Our target is a GxxExxY protein from a Euryarchaeota archaeon, possibly just one domain of it, and our binder is a helical miniprotein of 63 residues.

Target: MDRALSNTCDIIYELACEVNEELHYQYHSSMEESFQSALSSELRGKRFVFHSESVIELHYKGFPVKESKPDYIIMPGGPNKFEHNIVVEVKHLATPGLDKNRIQLFTYLNSGPTNNNPLTKSLRYGILLIWPALKNPTMSDDGRFAELSKPVPKPIMEIWRSTNTTKRTRFELLKSWE

Starting binder: DEDREDAIQAAKRHIGMLLFGDAIDSSAVTVEELEEAYRRKGSRYDRDVENALEQLVDFLEEE

Backbone model:
Amino acid sequence: MDRALSNTCDIIYELACEVNEELHYQYHSSMEESFQSALSSELRGKRFVFHSESVIELHYKGFPVKESKPDYIIMPGGPNKFEHNIVVEVKHLATPGLDKNRIQLFTYLNSGPTNNNPLTKSLRYGILLIWPALKNPTMSDDGRFAELSKPVPKPIMEIWRSTNTTKRTRFELLKSWE
Amino acid sequence: DEDREDAIQAAKRHIGMLLFGDAIDSSAVTVEELEEAYRRKGSRYDRDVENALEQLVDFLEEE
Repeated sequence: MDRALSNTCDIIYELACEVNEELHYQYHSSMEESFQSALSSELRGKRFVFHSESVIELHYKGFPVKESKPDYIIMPGGPNKFEHNIVVEVKHLATPGLDKNRIQLFTYLNSGPTNNNPLTKSLRYGILLIWPALKNPTMSDDGRFAELSKPVPKPIMEIWRSTNTTKRTRFELLKSWE
Repeated sequence: DEDREDAIQAAKRHIGMLLFGDAIDSSAVTVEELEEAYRRKGSRYDRDVENALEQLVDFLEEE
């Protein structure tokens, strides 16, 4: 795996772990937006150049049929020395069985032929980042007390690369973080 | 410090690609010039341009 990509991913994962450590036990329904705002703040503080709400355009025979908005596009710049844009898909509280979560990321990576947005039309690298599910509290033997489980579970992160041959598009898992 | 300057130049290049469809000399252009170009031309990717301009301003205003 490319050293610049590996370093960038390690930094992103470190930031995700910091966000998760601070926010994991916030239990209200707005928690997903808080995680995304916190991660965006951490990325900005490290001087990453990234966009939220960038559009992936899809056309059928020249007609627009869909727009998708990935959670982030990480671009070259600042501490990120990798020379390709990286799309990031973020999932909250996803259970085991990552295939559904990966499919959304793969559709972003497969959109190039019909996508005209300069930021997203040549995507070949994608990160799947999953904030972990809440663990059940530990109950005392008499059932009168509960404690939040420790250690805090870590996020799961995967970096994927799309490769094209003349006959197929493939997705290769380059590395995972817990 | 080097990461900040790199980020500034990268943000300018992204805005240039979105506005003009071509590479620009990021060292020769100011944020004010990019803002005026956006105001005059518009862009079909207006959210991306506005997002990149906001980031550029934020990097420039860091202390």

The site centers on a target strand, V49 to S52. Nearby lie two arginines, R44 and R47, a loop from P76 to K81, and another from N116 to L119. The binder meets it with its first and third helices and the loop preceding the third. Every structure and binding effect here is computed, so however believable, it remains a prediction. Each candidate makes substitutions in the best binder so far, which we call the parent.

We begin with E54D, to which the calculation is indifferent. Neither acid holds a steady contact with the target from this spot on the third helix, so the parent stays.

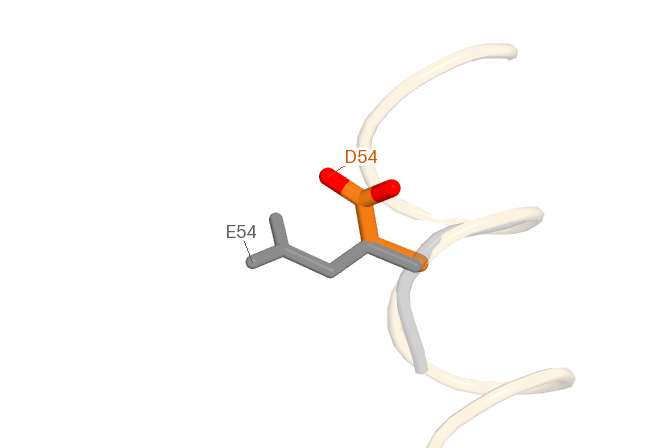
Binder substitution E54D has no target residue near enough to draw; close-ups show old side chains in gray, new ones in orange and target residues in blue. Only one of the repeated predictions is pictured each time, with dashes for its possible hydrogen bonds; some don't hold up in repeat predictions, and the text doesn't count them.

D3S+A7R+A52P is strongly disfavored by the calculation. It yields no reliable pose, so we reason from the parent, where binder D3 pairs with target K81 and A7 rests against target R47. An arginine there might repel, and proline could disrupt the third helix, but we cannot separate these effects.

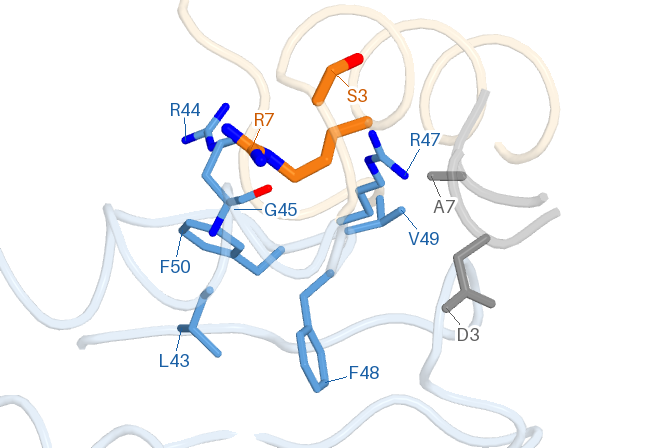
D3S and A7R, overlaid on the parent's pose, near target R44, R47 and V49.

A7E+D48N+F59Y is also heavily disfavored, and cannot be placed with confidence. In the parent, binder D48 hydrogen-bonds to target H51, S54 and N117, while F59 lies against target R47 and V49. Neutralizing D48 may weaken that network, though either companion could be responsible.

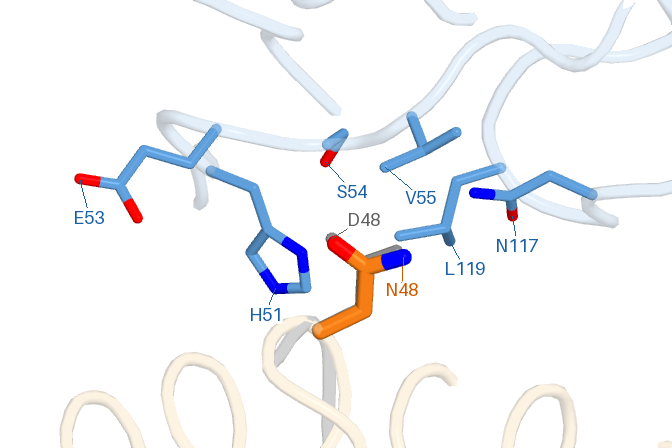
D48N, overlaid on the parent's pose, with target H51, S54 and N117.

The calculation disfavors D3Q+R47H+F59L, though less severely. Its pose is uncertain, but it gives up an aromatic ring and the charges behind two salt bridges: binder D3 to target K81, and binder R47 to target E53.

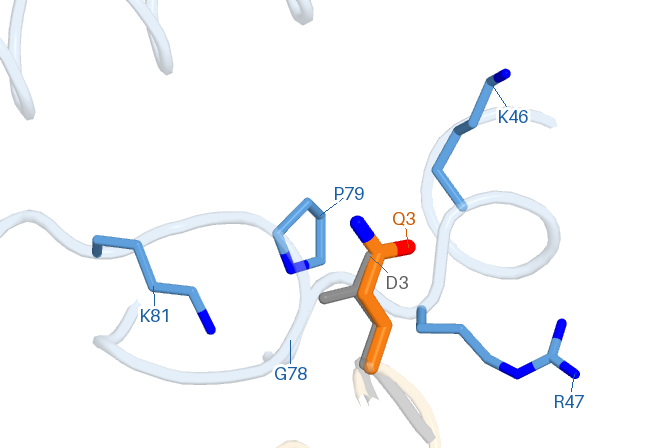
D3Q beside target G78, P79 and K81.

A7L, on its own, is strongly disfavored, with no dependable pose. The alanine fits against target R47. Since all three candidates with a larger residue here fare badly, whatever its charge, I infer that space is tight.

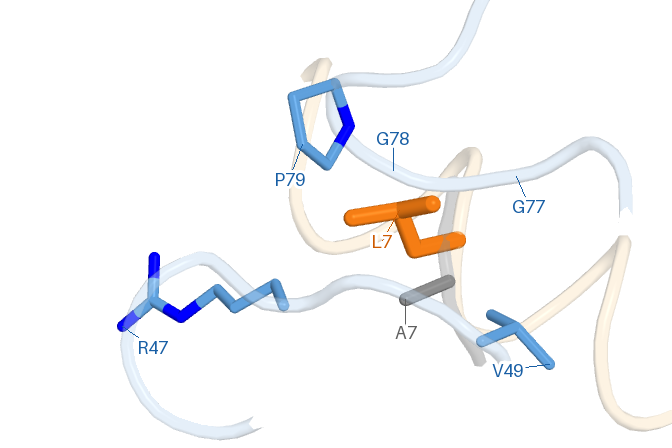
A7L, overlaid on the parent's pose, among target R47, V49 and G78.

One turn along the first helix, A10L is sharply disfavored. The alanine only grazes target V49, P76 and G77, which might look like room to fill. Yet leucine gives no convincing complex, suggesting that the gap is too small.

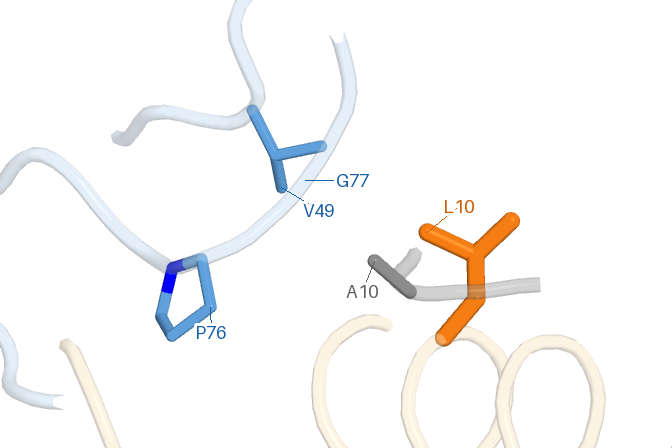
A10L facing target V49, P76 and G77.

A52Y+F59Y is favored by the calculation and becomes the parent. Where alanine merely brushed target H51, binder Y52 hydrogen-bonds to it and lies across V49, F50, H51, M75 and L119. Binder Y59 keeps contact with target R47, trades V49 for R44, and bonds its new hydroxyl to the F48 backbone. These gains plausibly outweigh losing the salt bridge from binder D6 to target K81, though neither tyrosine can claim sole credit.

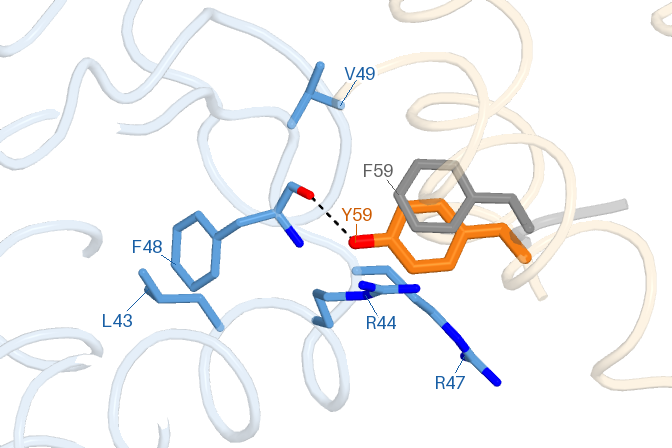
F59Y with target R44, R47 and F48.

Next, R4K+D58Q+E62S is disfavored by a wide margin, leaving no trustworthy pose. In the parent, binder R4 leans on target R47, while D58 and E62 form salt bridges with target R44 and R47, respectively. Removing both acids probably leaves those arginines poorly compensated, and the lysine may contribute too.

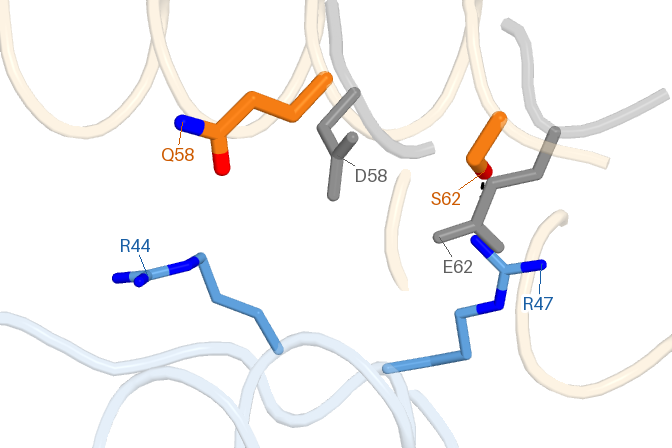
D58Q and E62S opposite target R44 and R47.

The calculation favors N51Q, and we carry it forward. Like asparagine, glutamine rests on target H51, but its extra carbon apparently lets it hydrogen-bond to both the backbone and side chain of target S52. Elsewhere, binder D6 regains its salt bridge with target K81.

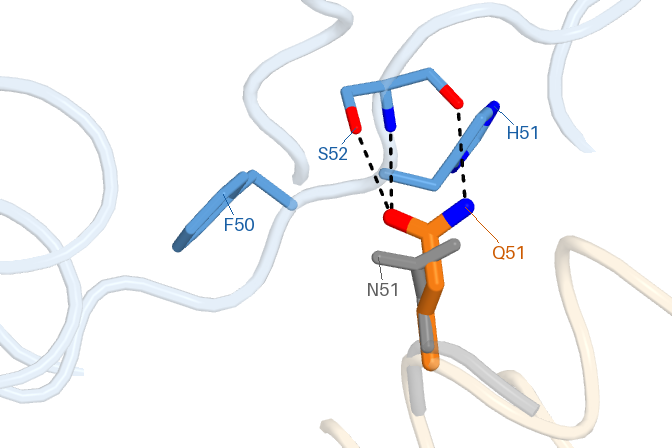
N51Q alongside target F50, H51 and S52.

Y52D+E62S comes out strongly disfavored, with its placement unresolved. It removes the tyrosine's contacts and the salt bridge to target R47. It also points a charge toward greasy target V49, M75 and L119, where shedding water would likely be costly.

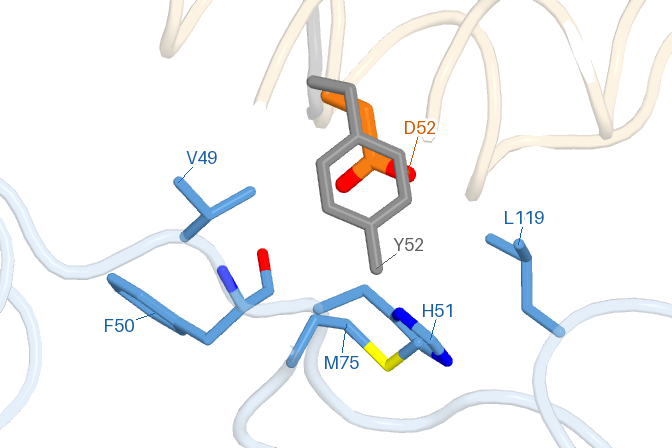
Y52D, overlaid on the parent's pose, near target V49, H51, M75 and L119.

Q55V is heavily disfavored as well. The binder's glutamine lies on target F50 and hydrogen-bonds to its backbone. Valine's side chain cannot make that bond and suits a helix less well, which may be why no reliable pose emerges.

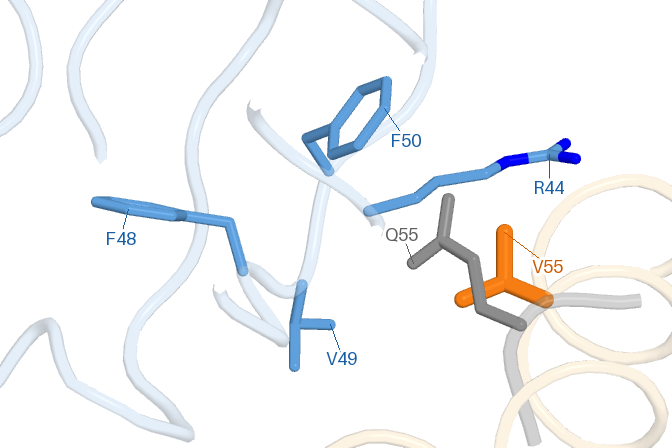
Q55V beside target V49 and F50.

The calculation strongly disfavors D3W+Y45E and settles on no pose. Binder Y45 normally sits against target N117 and P118, bonding to the backbone of N116 and N117, a job glutamate is unlikely to reproduce. Tryptophan, meanwhile, replaces the acid paired with target K81, so the cause is ambiguous.

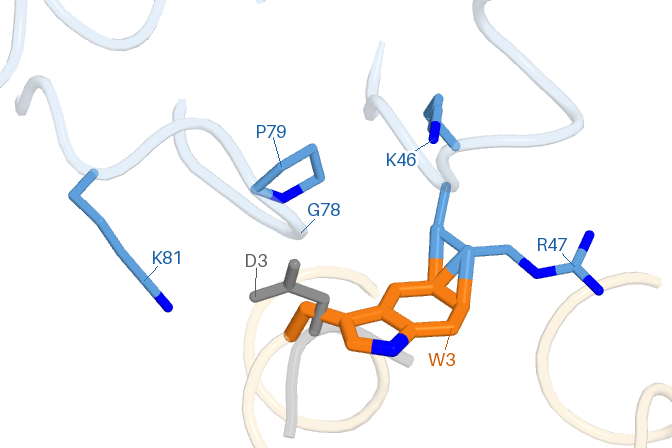
D3W near target G78, P79 and K81.

Q51S is disfavored. Serine still touches target H51 but loses both hydrogen bonds to target S52, and binder Y52 loses its bond to H51. With glutamine ahead of both asparagine and serine, reach appears to matter.

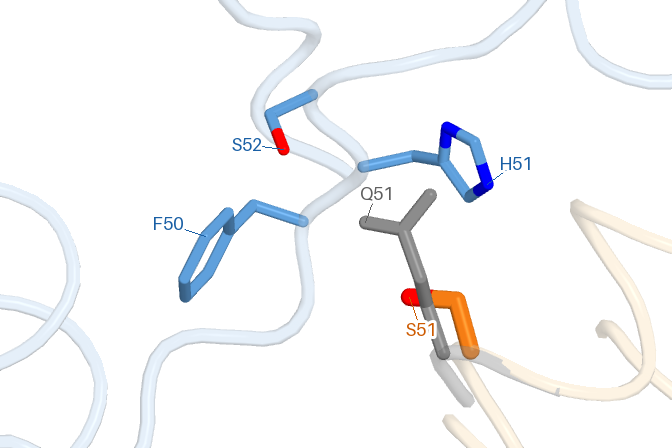
Q51S next to target H51 and S52.

Back on the first helix, H14N is favored and gives us a new parent. The histidine touched target V49, M75 and L119 and hydrogen-bonded to the P76 backbone, whereas asparagine keeps only the L119 contact. The contacts do not explain this gain.

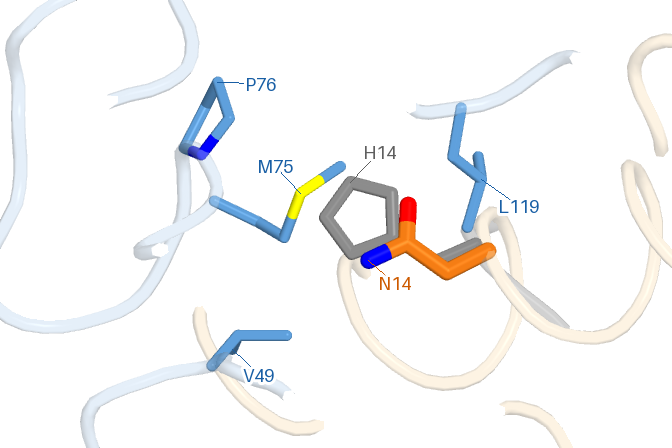
H14N with target V49, M75, P76 and L119.

L18D is strongly disfavored by the calculation, with no credible pose. The binder's leucine nestles against target P118 and L119. Aspartate would put a charge against these nonpolar side chains, presumably spoiling a hydrophobic contact.

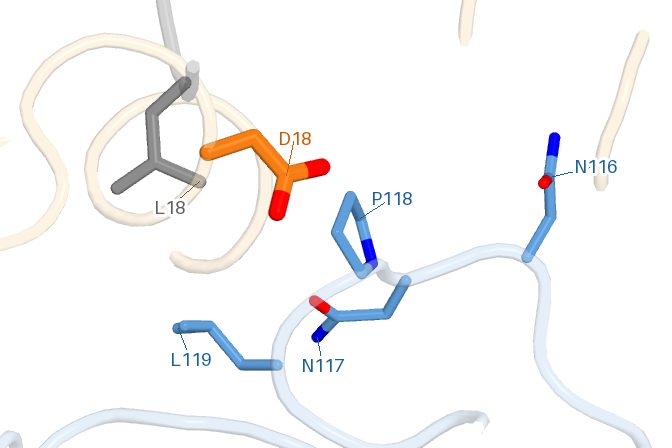
L18D facing target P118 and L119.

D6Y+A7R+Q51R is likewise sharply disfavored and cannot be positioned reliably. Binder D6 had been holding the target's G78 backbone and K81, and Q51 had been bonding to target S52. Both are replaced, and position 7 grows again, so several explanations compete.

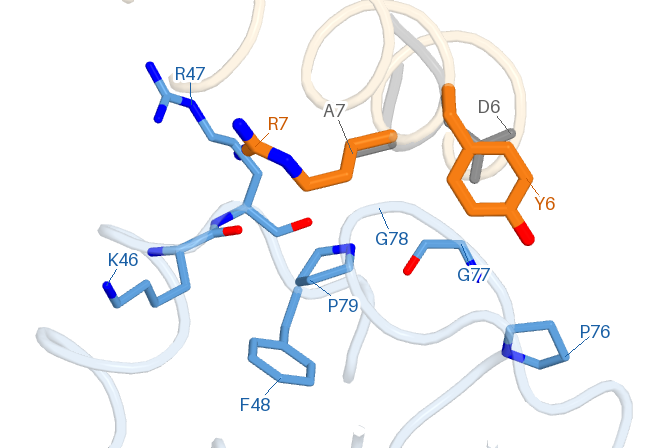
D6Y and A7R, overlaid on the parent's pose, near target R47, G77 and G78.

For D3A+L18F+Y59W, the calculation is strongly unfavorable, and the pose is again uncertain. Alanine cannot pair with target K81, phenylalanine may crowd P118 and L119, and tryptophan lacks the hydroxyl that reached the F48 backbone. Any of these could matter.

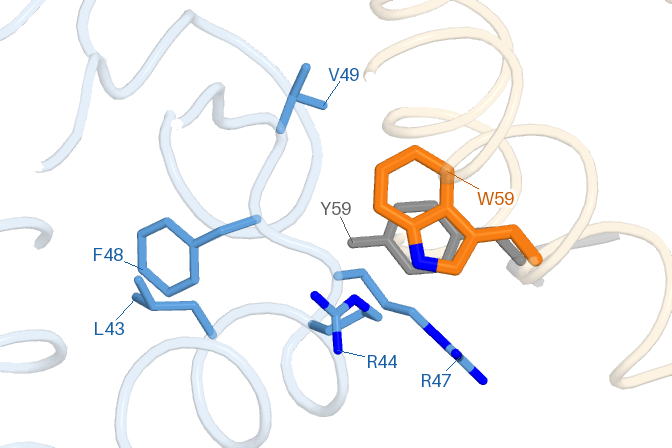
Y59W among target R44, R47 and F48.

Y52S+V57A+E63Q is favored by the calculation and is kept. Binder S52 gives up the tyrosine's broad packing but hydrogen-bonds to target H51 through both side chain and backbone. Positions 57 and 63 have no steady target contact before or after. Binder Y45 gains contacts with target E57 and N116, while Q51 loses its bond to the side chain of target S52. We cannot credit any one substitution, but a large ring at position 52 appears dispensable.

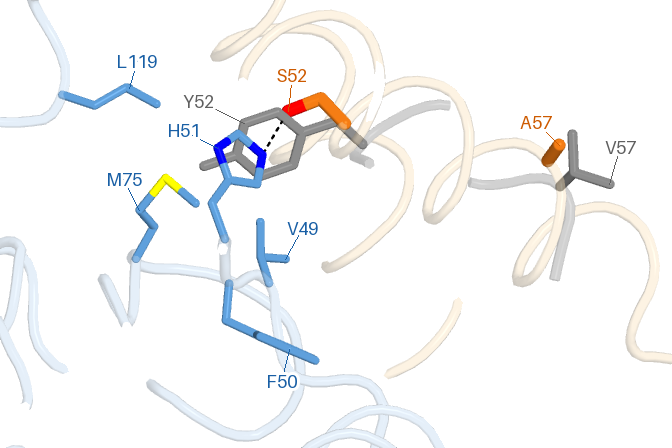
Y52S and V57A, with target V49, H51, M75 and L119.

That candidate is the best overall. It differs from the start by H14N+N51Q+A52S+V57A+F59Y+E63Q, is strongly favored over it, and has a confidently predicted interface.

Final binder: DEDREDAIQAAKRNIGMLLFGDAIDSSAVTVEELEEAYRRKGSRYDRDVEQSLEQLADYLEEQ

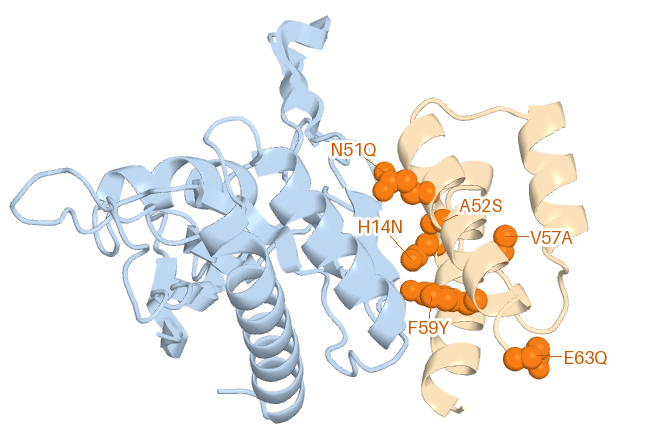
The whole final complex, with the target in pale blue, the binder in pale orange and side chains that differ from the start as orange spheres.

So what does this target want? Along its strand, the predictions favor neutral hydrogen-bonding side chains: binder Q51 and Q55 reaching the backbone of target S52 and F50. Binder Y59 at target F48 and a serine or tyrosine at position 52, facing target H51, appear in favored combinations. Against target P118 and L119, the predictions prefer leucine at position 18 to an acid. On the first helix they favor alanines at 7 and 10, and asparagine over histidine at 14.

The best model also keeps binder D48 bonded to target H51, S54 and N117, Y45 on the neighboring loop, and the acids D3, D58 and E62 opposite target K81, R44 and R47. These were only changed in combination, so their individual importance is less certain. What the predictions most clearly advise against is bulk at 7 or 10, a negative charge at 18, and short side chains that forfeit the hydrogen bonds at 51 and 55.